Side-chain requirements of a nanobody designed against an slr1659 superfamily regulator

A largely helical protein surface that mixes aliphatic side chains with small polar and basic ones poses a problem of balance: a binder must cover the hydrocarbon without burying polar groups that have no partner. The site considered here is such a surface, on an slr1659 superfamily regulator from Nannocystis sp. (the sequence may represent one domain), and the binder is a 122-residue nanobody. All structures and outcomes are computational predictions, and none has been tested by experiment.

Target sequence: MEVRETEAVVRFSPETATVYFSGALRLANVKAYDNVAKLLHAAAAQVGEQPLVLDFKELKFLNSSGITALSLFVVGARKAGKPQLKLVGSKATAWQQKSLANFQMLWKEVPLVIE

Starting nanobody sequence: QVQLQESGGGSVQAGGSLTLSCAASGYGFNRLVMGWFRQAPGKENEGVAAIIVYGGVTTYADSVKGRFTISRDNAKDTVYLRMNSLKPEDTAIYYCASLAADRRTDPVEMYWGQGTQVTVSS

Residues are numbered sequentially along each chain, not by an antibody scheme. In the starting model, the binder's CDR2 lies against target Thr68, Ser71, Leu72 and Val75 and hydrogen-bonds to Arg78 and Lys79. CDR1 and CDR3 both meet target Ser64 and Ile67, and CDR3 also reaches Lys98, Asn102 and Met105. Every mutation is in the binder, and each variant is built on and compared with the reference, the best design up to that point.

The CDR2 mutation p.Ile52Val is expected to enhance affinity, and the variant becomes the reference. Ile52 rests against target Ser71, Leu72 and Val75, whereas valine, one carbon smaller, keeps only the first two. Binder Val33 and Ala50 now reach target Trp107, and binder Leu99 reaches target Leu106, although the backbone of binder Tyr60 loses its hydrogen bond to Arg78. The smaller side chain may let the surrounding surfaces settle together.

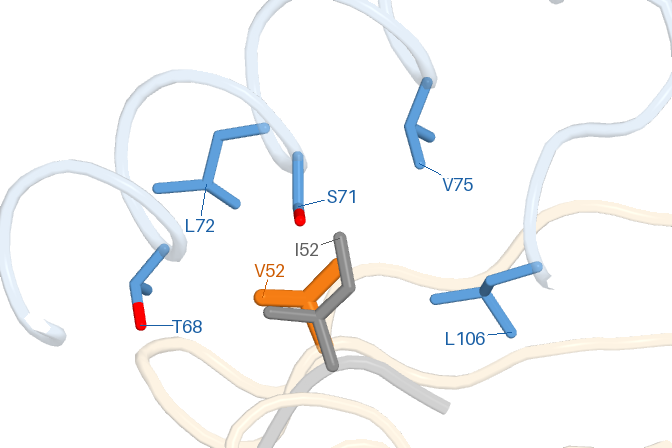
p.Ile52Val near target Ser71, Leu72 and Val75, with the old side chain in gray, the new one in orange and target residues in blue. The close-ups each come from a single predicted structure, whose polar contacts are dashed; the text goes by what most predictions agree on, which may be fewer bonds.

In CDR3, p.Met110Lys is expected to leave affinity about the same and is not retained. Methionine lies against target Asn102 and Leu106, while lysine only grazes Ala101 and Asn102. Binder Val33 and Ala50 leave target Trp107, but Val52 gains Leu106 and Tyr54 gains Leu72, so losses and gains may cancel.

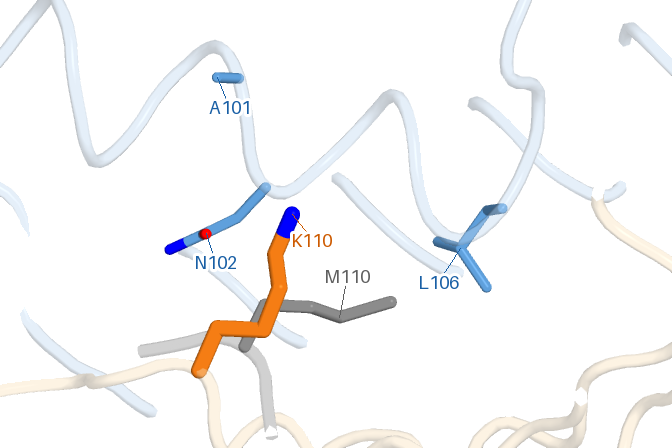
p.Met110Lys beside target Ala101, Asn102 and Leu106.

With p.Thr59Val in CDR2, a large reduction in affinity is expected. Threonine contacts target Val75 and Trp107; valine instead meets Arg78 and Leu106, and binder Val33, Phe37 and Ala50 lose contacts with Leu106 or Trp107. The two side chains are nearly the same shape, which suggests that the hydroxyl matters. It hydrogen-bonds to target Arg78 in the starting model, though not in this reference.

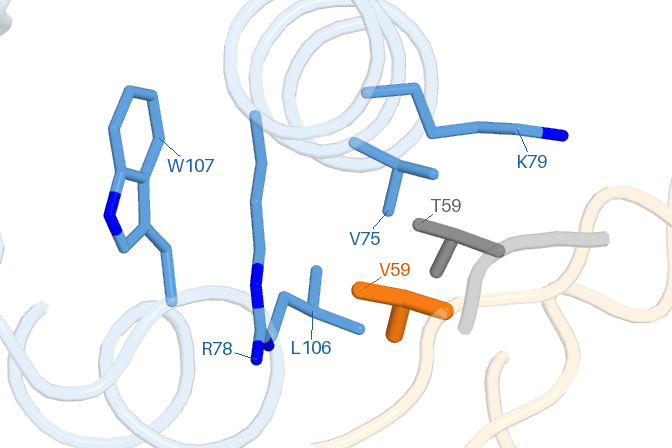
p.Thr59Val with target Val75, Arg78, Leu106 and Trp107.

Also in CDR2, p.Tyr54Ala is expected to hurt greatly. The tyrosine covers target Val30 and Thr68, but alanine makes only glancing contact with Thr68 and Leu72, and several contacts with target Trp107 disappear. Removing the ring probably leaves this largely nonpolar patch uncovered.

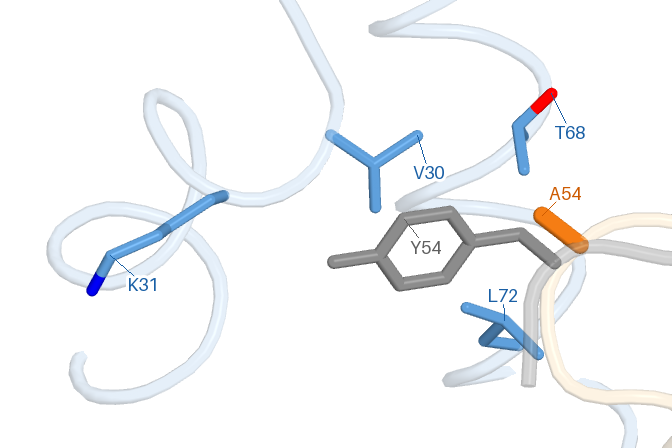
p.Tyr54Ala facing target Val30, Thr68 and Leu72.

The CDR1 variant p.Leu32Gln is expected to reduce affinity sharply. Leucine sits against target Ser64 and Ile67, and with glutamine the complex cannot be modelled with confidence. A polar amide plausibly makes a poor neighbor for the isoleucine, but there are no reliable new contacts with which to check this.

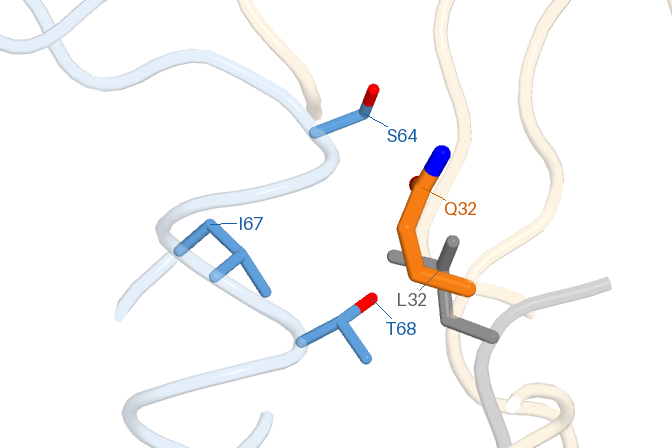
p.Leu32Gln near target Ser64, Ile67 and Thr68.

At position 54, p.Tyr54His is expected to hurt. Histidine contacts the same target residues as tyrosine, Val30 and Thr68. Binder Tyr60 regains its backbone bond to Arg78, while contacts with target Leu106 and Trp107 are lost. A smaller, more polar ring may be only a partial substitute for tyrosine.

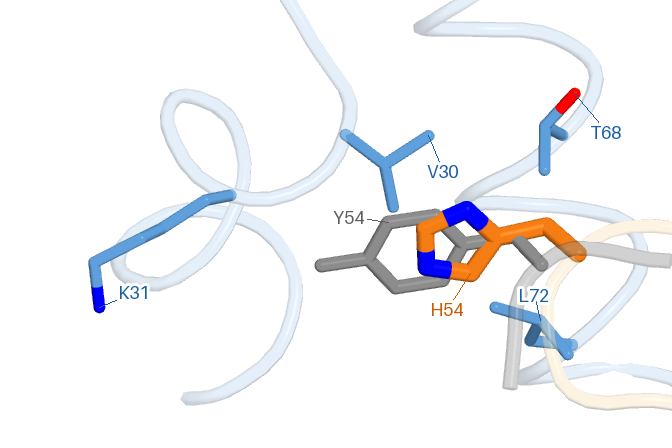
p.Tyr54His against target Val30 and Thr68.

The CDR3 mutation p.Pro107Gln is expected to help, and it joins p.Ile52Val in the reference. The binder's proline has no persistent contact with the target, and glutamine merely brushes target Lys98. So little contact does not explain the gain. Releasing the backbone constraint of proline may allow the loop to sit more favorably.

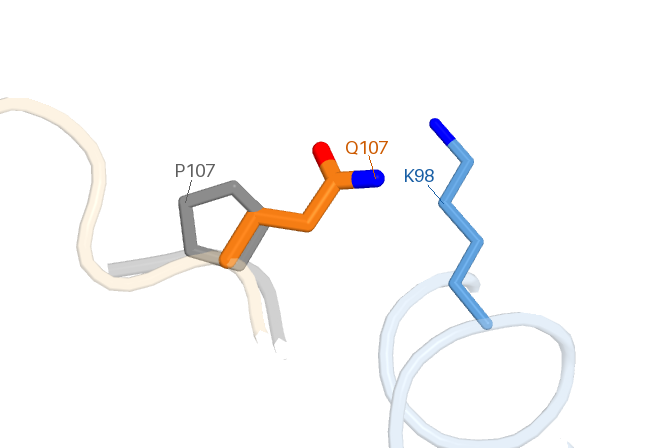
p.Pro107Gln beside target Lys98.

Against this reference, p.Tyr54Met is expected to reduce affinity substantially. Tyrosine here spans target Val30 and Leu72, whereas methionine contacts Val30 and Thr68. Binder Ala50 and Thr59 also leave target Trp107, and binder Val108 loses a backbone hydrogen bond to Asn102. A flexible chain seems unable to replace the broad, rigid ring.

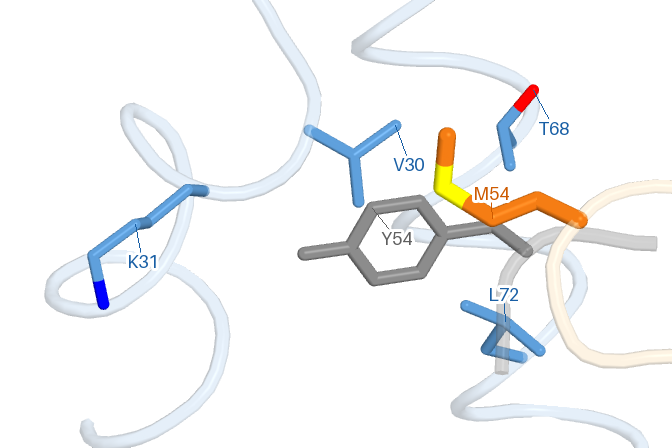
p.Tyr54Met among target Val30, Thr68 and Leu72.

For p.Tyr54Leu, the expected reduction in affinity is also large. Leucine likewise keeps target Val30 and trades Leu72 for Thr68. Binder Phe37 picks up target Met105, but contacts with Leu106 and Trp107 are lost elsewhere. Hydrophobicity alone appears insufficient at this position.

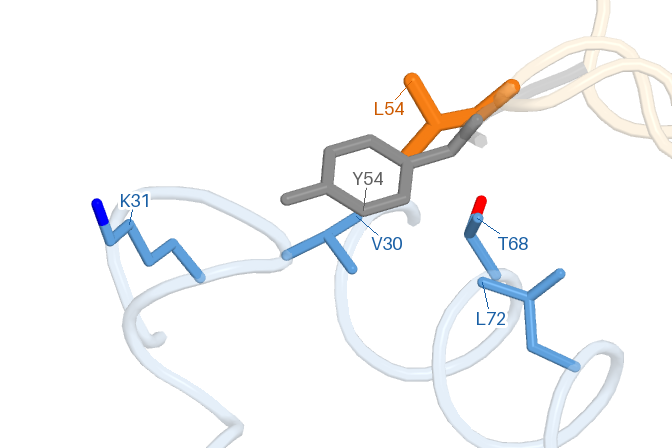
p.Tyr54Leu with target Val30, Thr68 and Leu72.

In CDR1, p.Leu32Ser is expected to hurt severely. Serine gives up leucine's contacts with target Ser64 and Ile67 and scarcely reaches Thr68. The nanobody shifts on the target: binder Asp106 loses its hydrogen bond to the Ser64 backbone and moves against Phe61, and binder Leu99 leaves Asn102. Together with the glutamine result, this suggests that the nonpolar bulk of Leu32 helps fix the binding orientation.

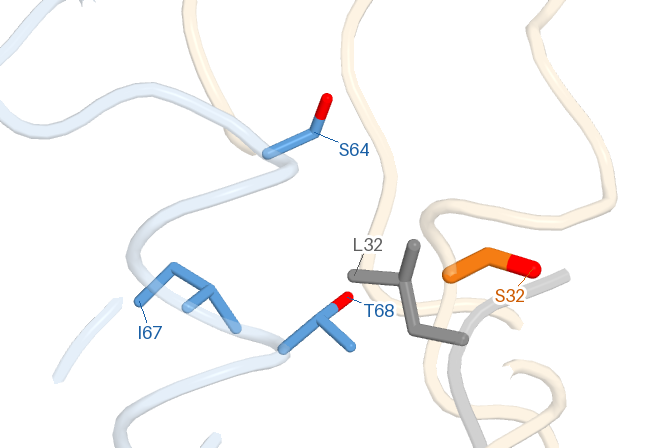
p.Leu32Ser near target Ser64, Ile67 and Thr68.

The CDR3 variant p.Val108Ile is expected to reduce affinity greatly. Valine contacts target Ser64, and its backbone hydrogen-bonds to Asn102. Isoleucine adds a contact with Ile67 but lacks that bond, and binder Val33, Ala50 and Thr59 all leave target Trp107. One extra carbon may be enough to displace the loop in a confined space.

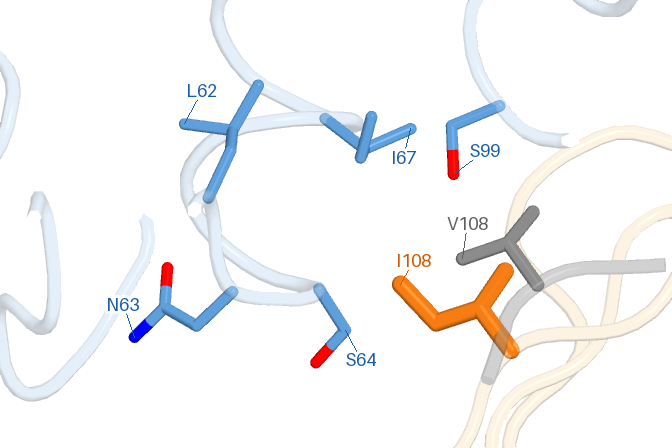
p.Val108Ile next to target Ser64 and Ile67.

Introduced into the reference that now contains Gln107, p.Met110Lys is expected to enhance affinity and is carried forward. Methionine contacts target Asn102 and Leu106, and lysine now lies against Asn102 and Met105, presumably through its aliphatic stem. Binder Phe37 moves from target Leu106 to Met105, Val52 gains Leu106, and Tyr54 gains Thr68. Binder Val33 and Ala50 lose target Trp107, so those contacts seem dispensable, and their loss alone is unlikely to explain the earlier declines. Because this mutation is neutral alongside Pro107, its benefit appears to depend on the neighboring loop sequence.

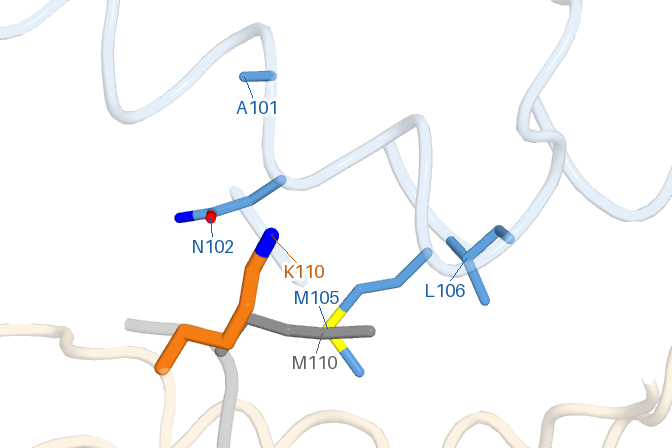
p.Met110Lys with target Asn102, Met105 and Leu106.

At the adjacent CDR3 position, p.Glu109Gln is expected to make little difference, and the reference stands. Glutamate forms a salt bridge with target Lys98, while glutamine makes no lasting contact. The ion pair may contribute little, as is common where water competes for both charges.

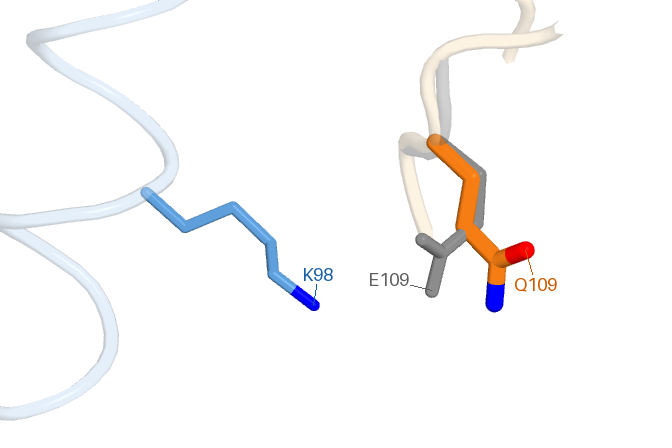
p.Glu109Gln near target Lys98.

A large loss of affinity is expected from p.Val33His in CDR1. Valine rests against target Leu106, and histidine yields no dependable model of the complex. The larger, polar ring may not fit this nonpolar contact, although size and polarity cannot be separated here.

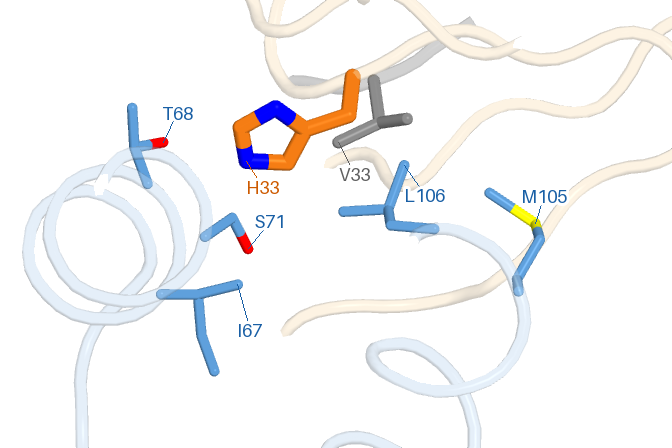
p.Val33His with target Ile67, Ser71, Met105 and Leu106.

In CDR2, p.Thr59Tyr is expected to hurt. In this reference, threonine contacts target Val75 and Leu106 and hydrogen-bonds to Arg78. Tyrosine also bonds to Arg78 and lies along it, but gives up both aliphatic partners. Binder Val52 loses Leu106, Val57 loses Val75, and Asn45 loses a backbone bond to target Lys108. With the valine result, this suggests that position 59 needs both a hydroxyl and a compact shape.

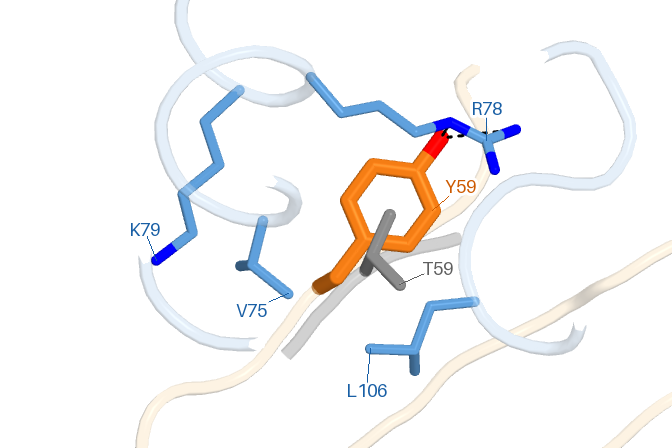
p.Thr59Tyr among target Val75, Arg78 and Leu106.

The variant p.Tyr54Val is expected to reduce affinity. Tyrosine now covers target Val30, Thr68 and Leu72, and valine retains only the first two, consistent with too short a reach. The penalty is milder than for leucine or methionine, which the contacts do not explain, although the reference also differs.

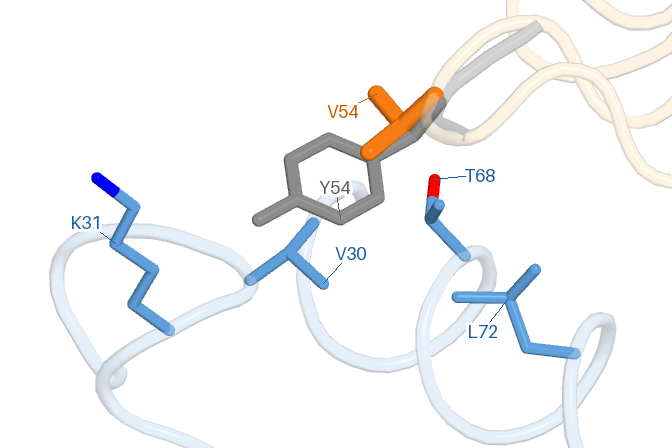
p.Tyr54Val facing target Val30, Thr68 and Leu72.

In CDR3, p.Val108Leu is expected to hurt considerably. Valine here contacts target Ser64 and Ile67. Leucine keeps Ile67, exchanges Ser64 for Ser99, and forms backbone hydrogen bonds to target Ser99 and Asn102. These new bonds evidently do not compensate, and as with isoleucine, the added bulk probably moves the loop from its preferred position.

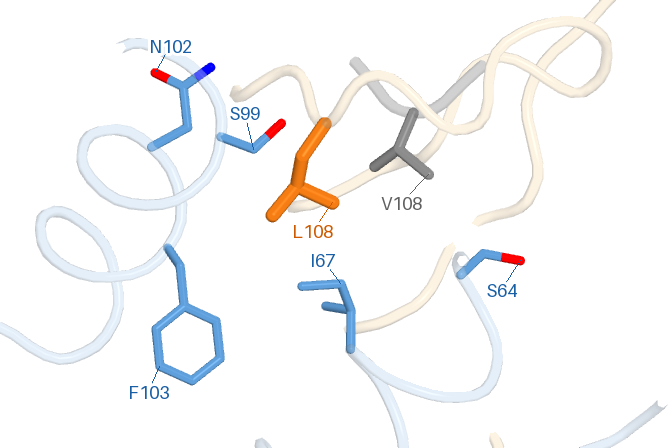
p.Val108Leu with target Ser64, Ile67, Ser99 and Asn102.

Affinity is expected to be essentially unchanged by p.Glu109Thr, which is not retained. Threonine replaces the salt bridge to target Lys98 with a marginal contact, and binder Lys110 loses Asn102. This again suggests that the negative charge is optional.

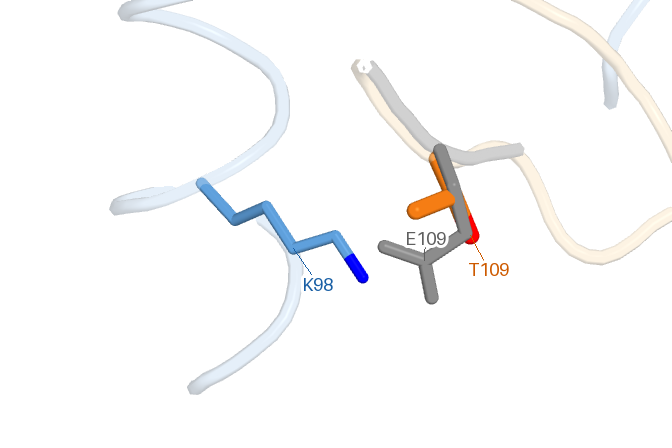
p.Glu109Thr beside target Lys98.

At the same position, p.Glu109Tyr is expected to reduce affinity. The salt bridge to target Lys98 is lost, and tyrosine finds no stable partner. Glutamine and threonine lose that bridge without penalty, so the bulky ring is the likelier cause, though the contacts do not show how.

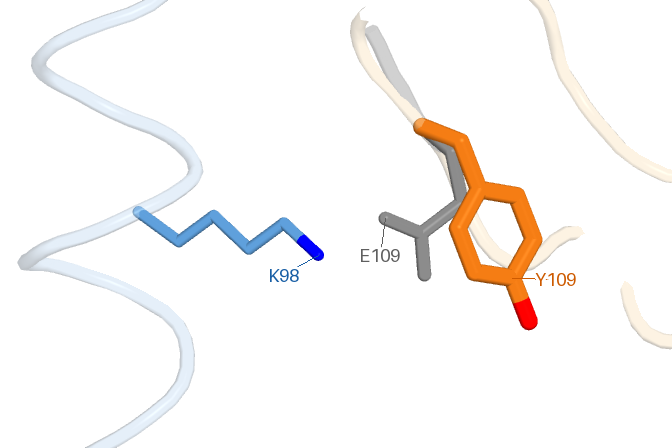
p.Glu109Tyr near target Lys98.

The best design overall is p.Ile52Val/p.Pro107Gln/p.Met110Lys. Its interface is modelled with confidence, and its affinity is expected to be far higher than that of the starting nanobody.

Final nanobody sequence: QVQLQESGGGSVQAGGSLTLSCAASGYGFNRLVMGWFRQAPGKENEGVAAIVVYGGVTTYADSVKGRFTISRDNAKDTVYLRMNSLKPEDTAIYYCASLAADRRTDQVEKYWGQGTQVTVSS

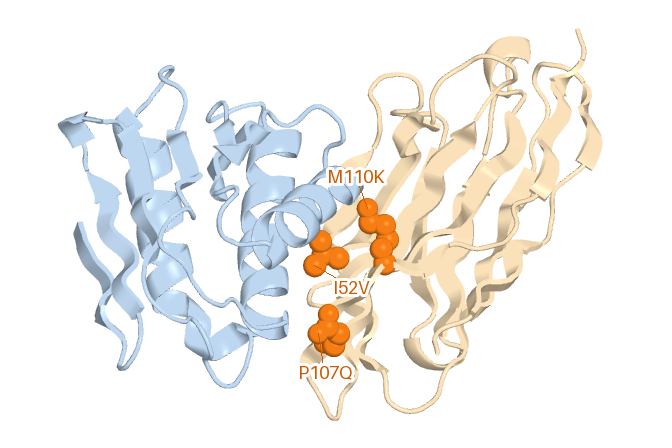
The whole final complex, with the target in pale blue, the binder in pale orange and the side chains that differ from the start as orange spheres.

For this target, the predictions favor closely sized nonpolar side chains over the aliphatic parts of the site. These are binder Leu32 and Val108 against target Ser64 and Ile67, Val33 against Leu106, and Val52 against Ser71, Leu72 and Leu106. Position 54 prefers tyrosine to every replacement tried, spanning target Val30, Thr68 and Leu72, and position 59 prefers threonine, which combines packing on Val75 and Leu106 with a hydrogen bond to Arg78. Hydrogen bonds from binder Asp106 to target Ser64, and from the backbone of Thr58 and Tyr60 to Lys79 and Arg78, are present in the final model but are not tested directly.

In CDR3, the predictions favor glutamine over proline at position 107 and, in its presence, lysine at 110 against target Asn102 and Met105. Position 109 accepts glutamate, glutamine or threonine, with no apparent need for a salt bridge. They disfavor polar replacements at 32, histidine at 33, smaller or aliphatic residues at 54, valine or tyrosine at 59, enlargement of Val108, and tyrosine at 109.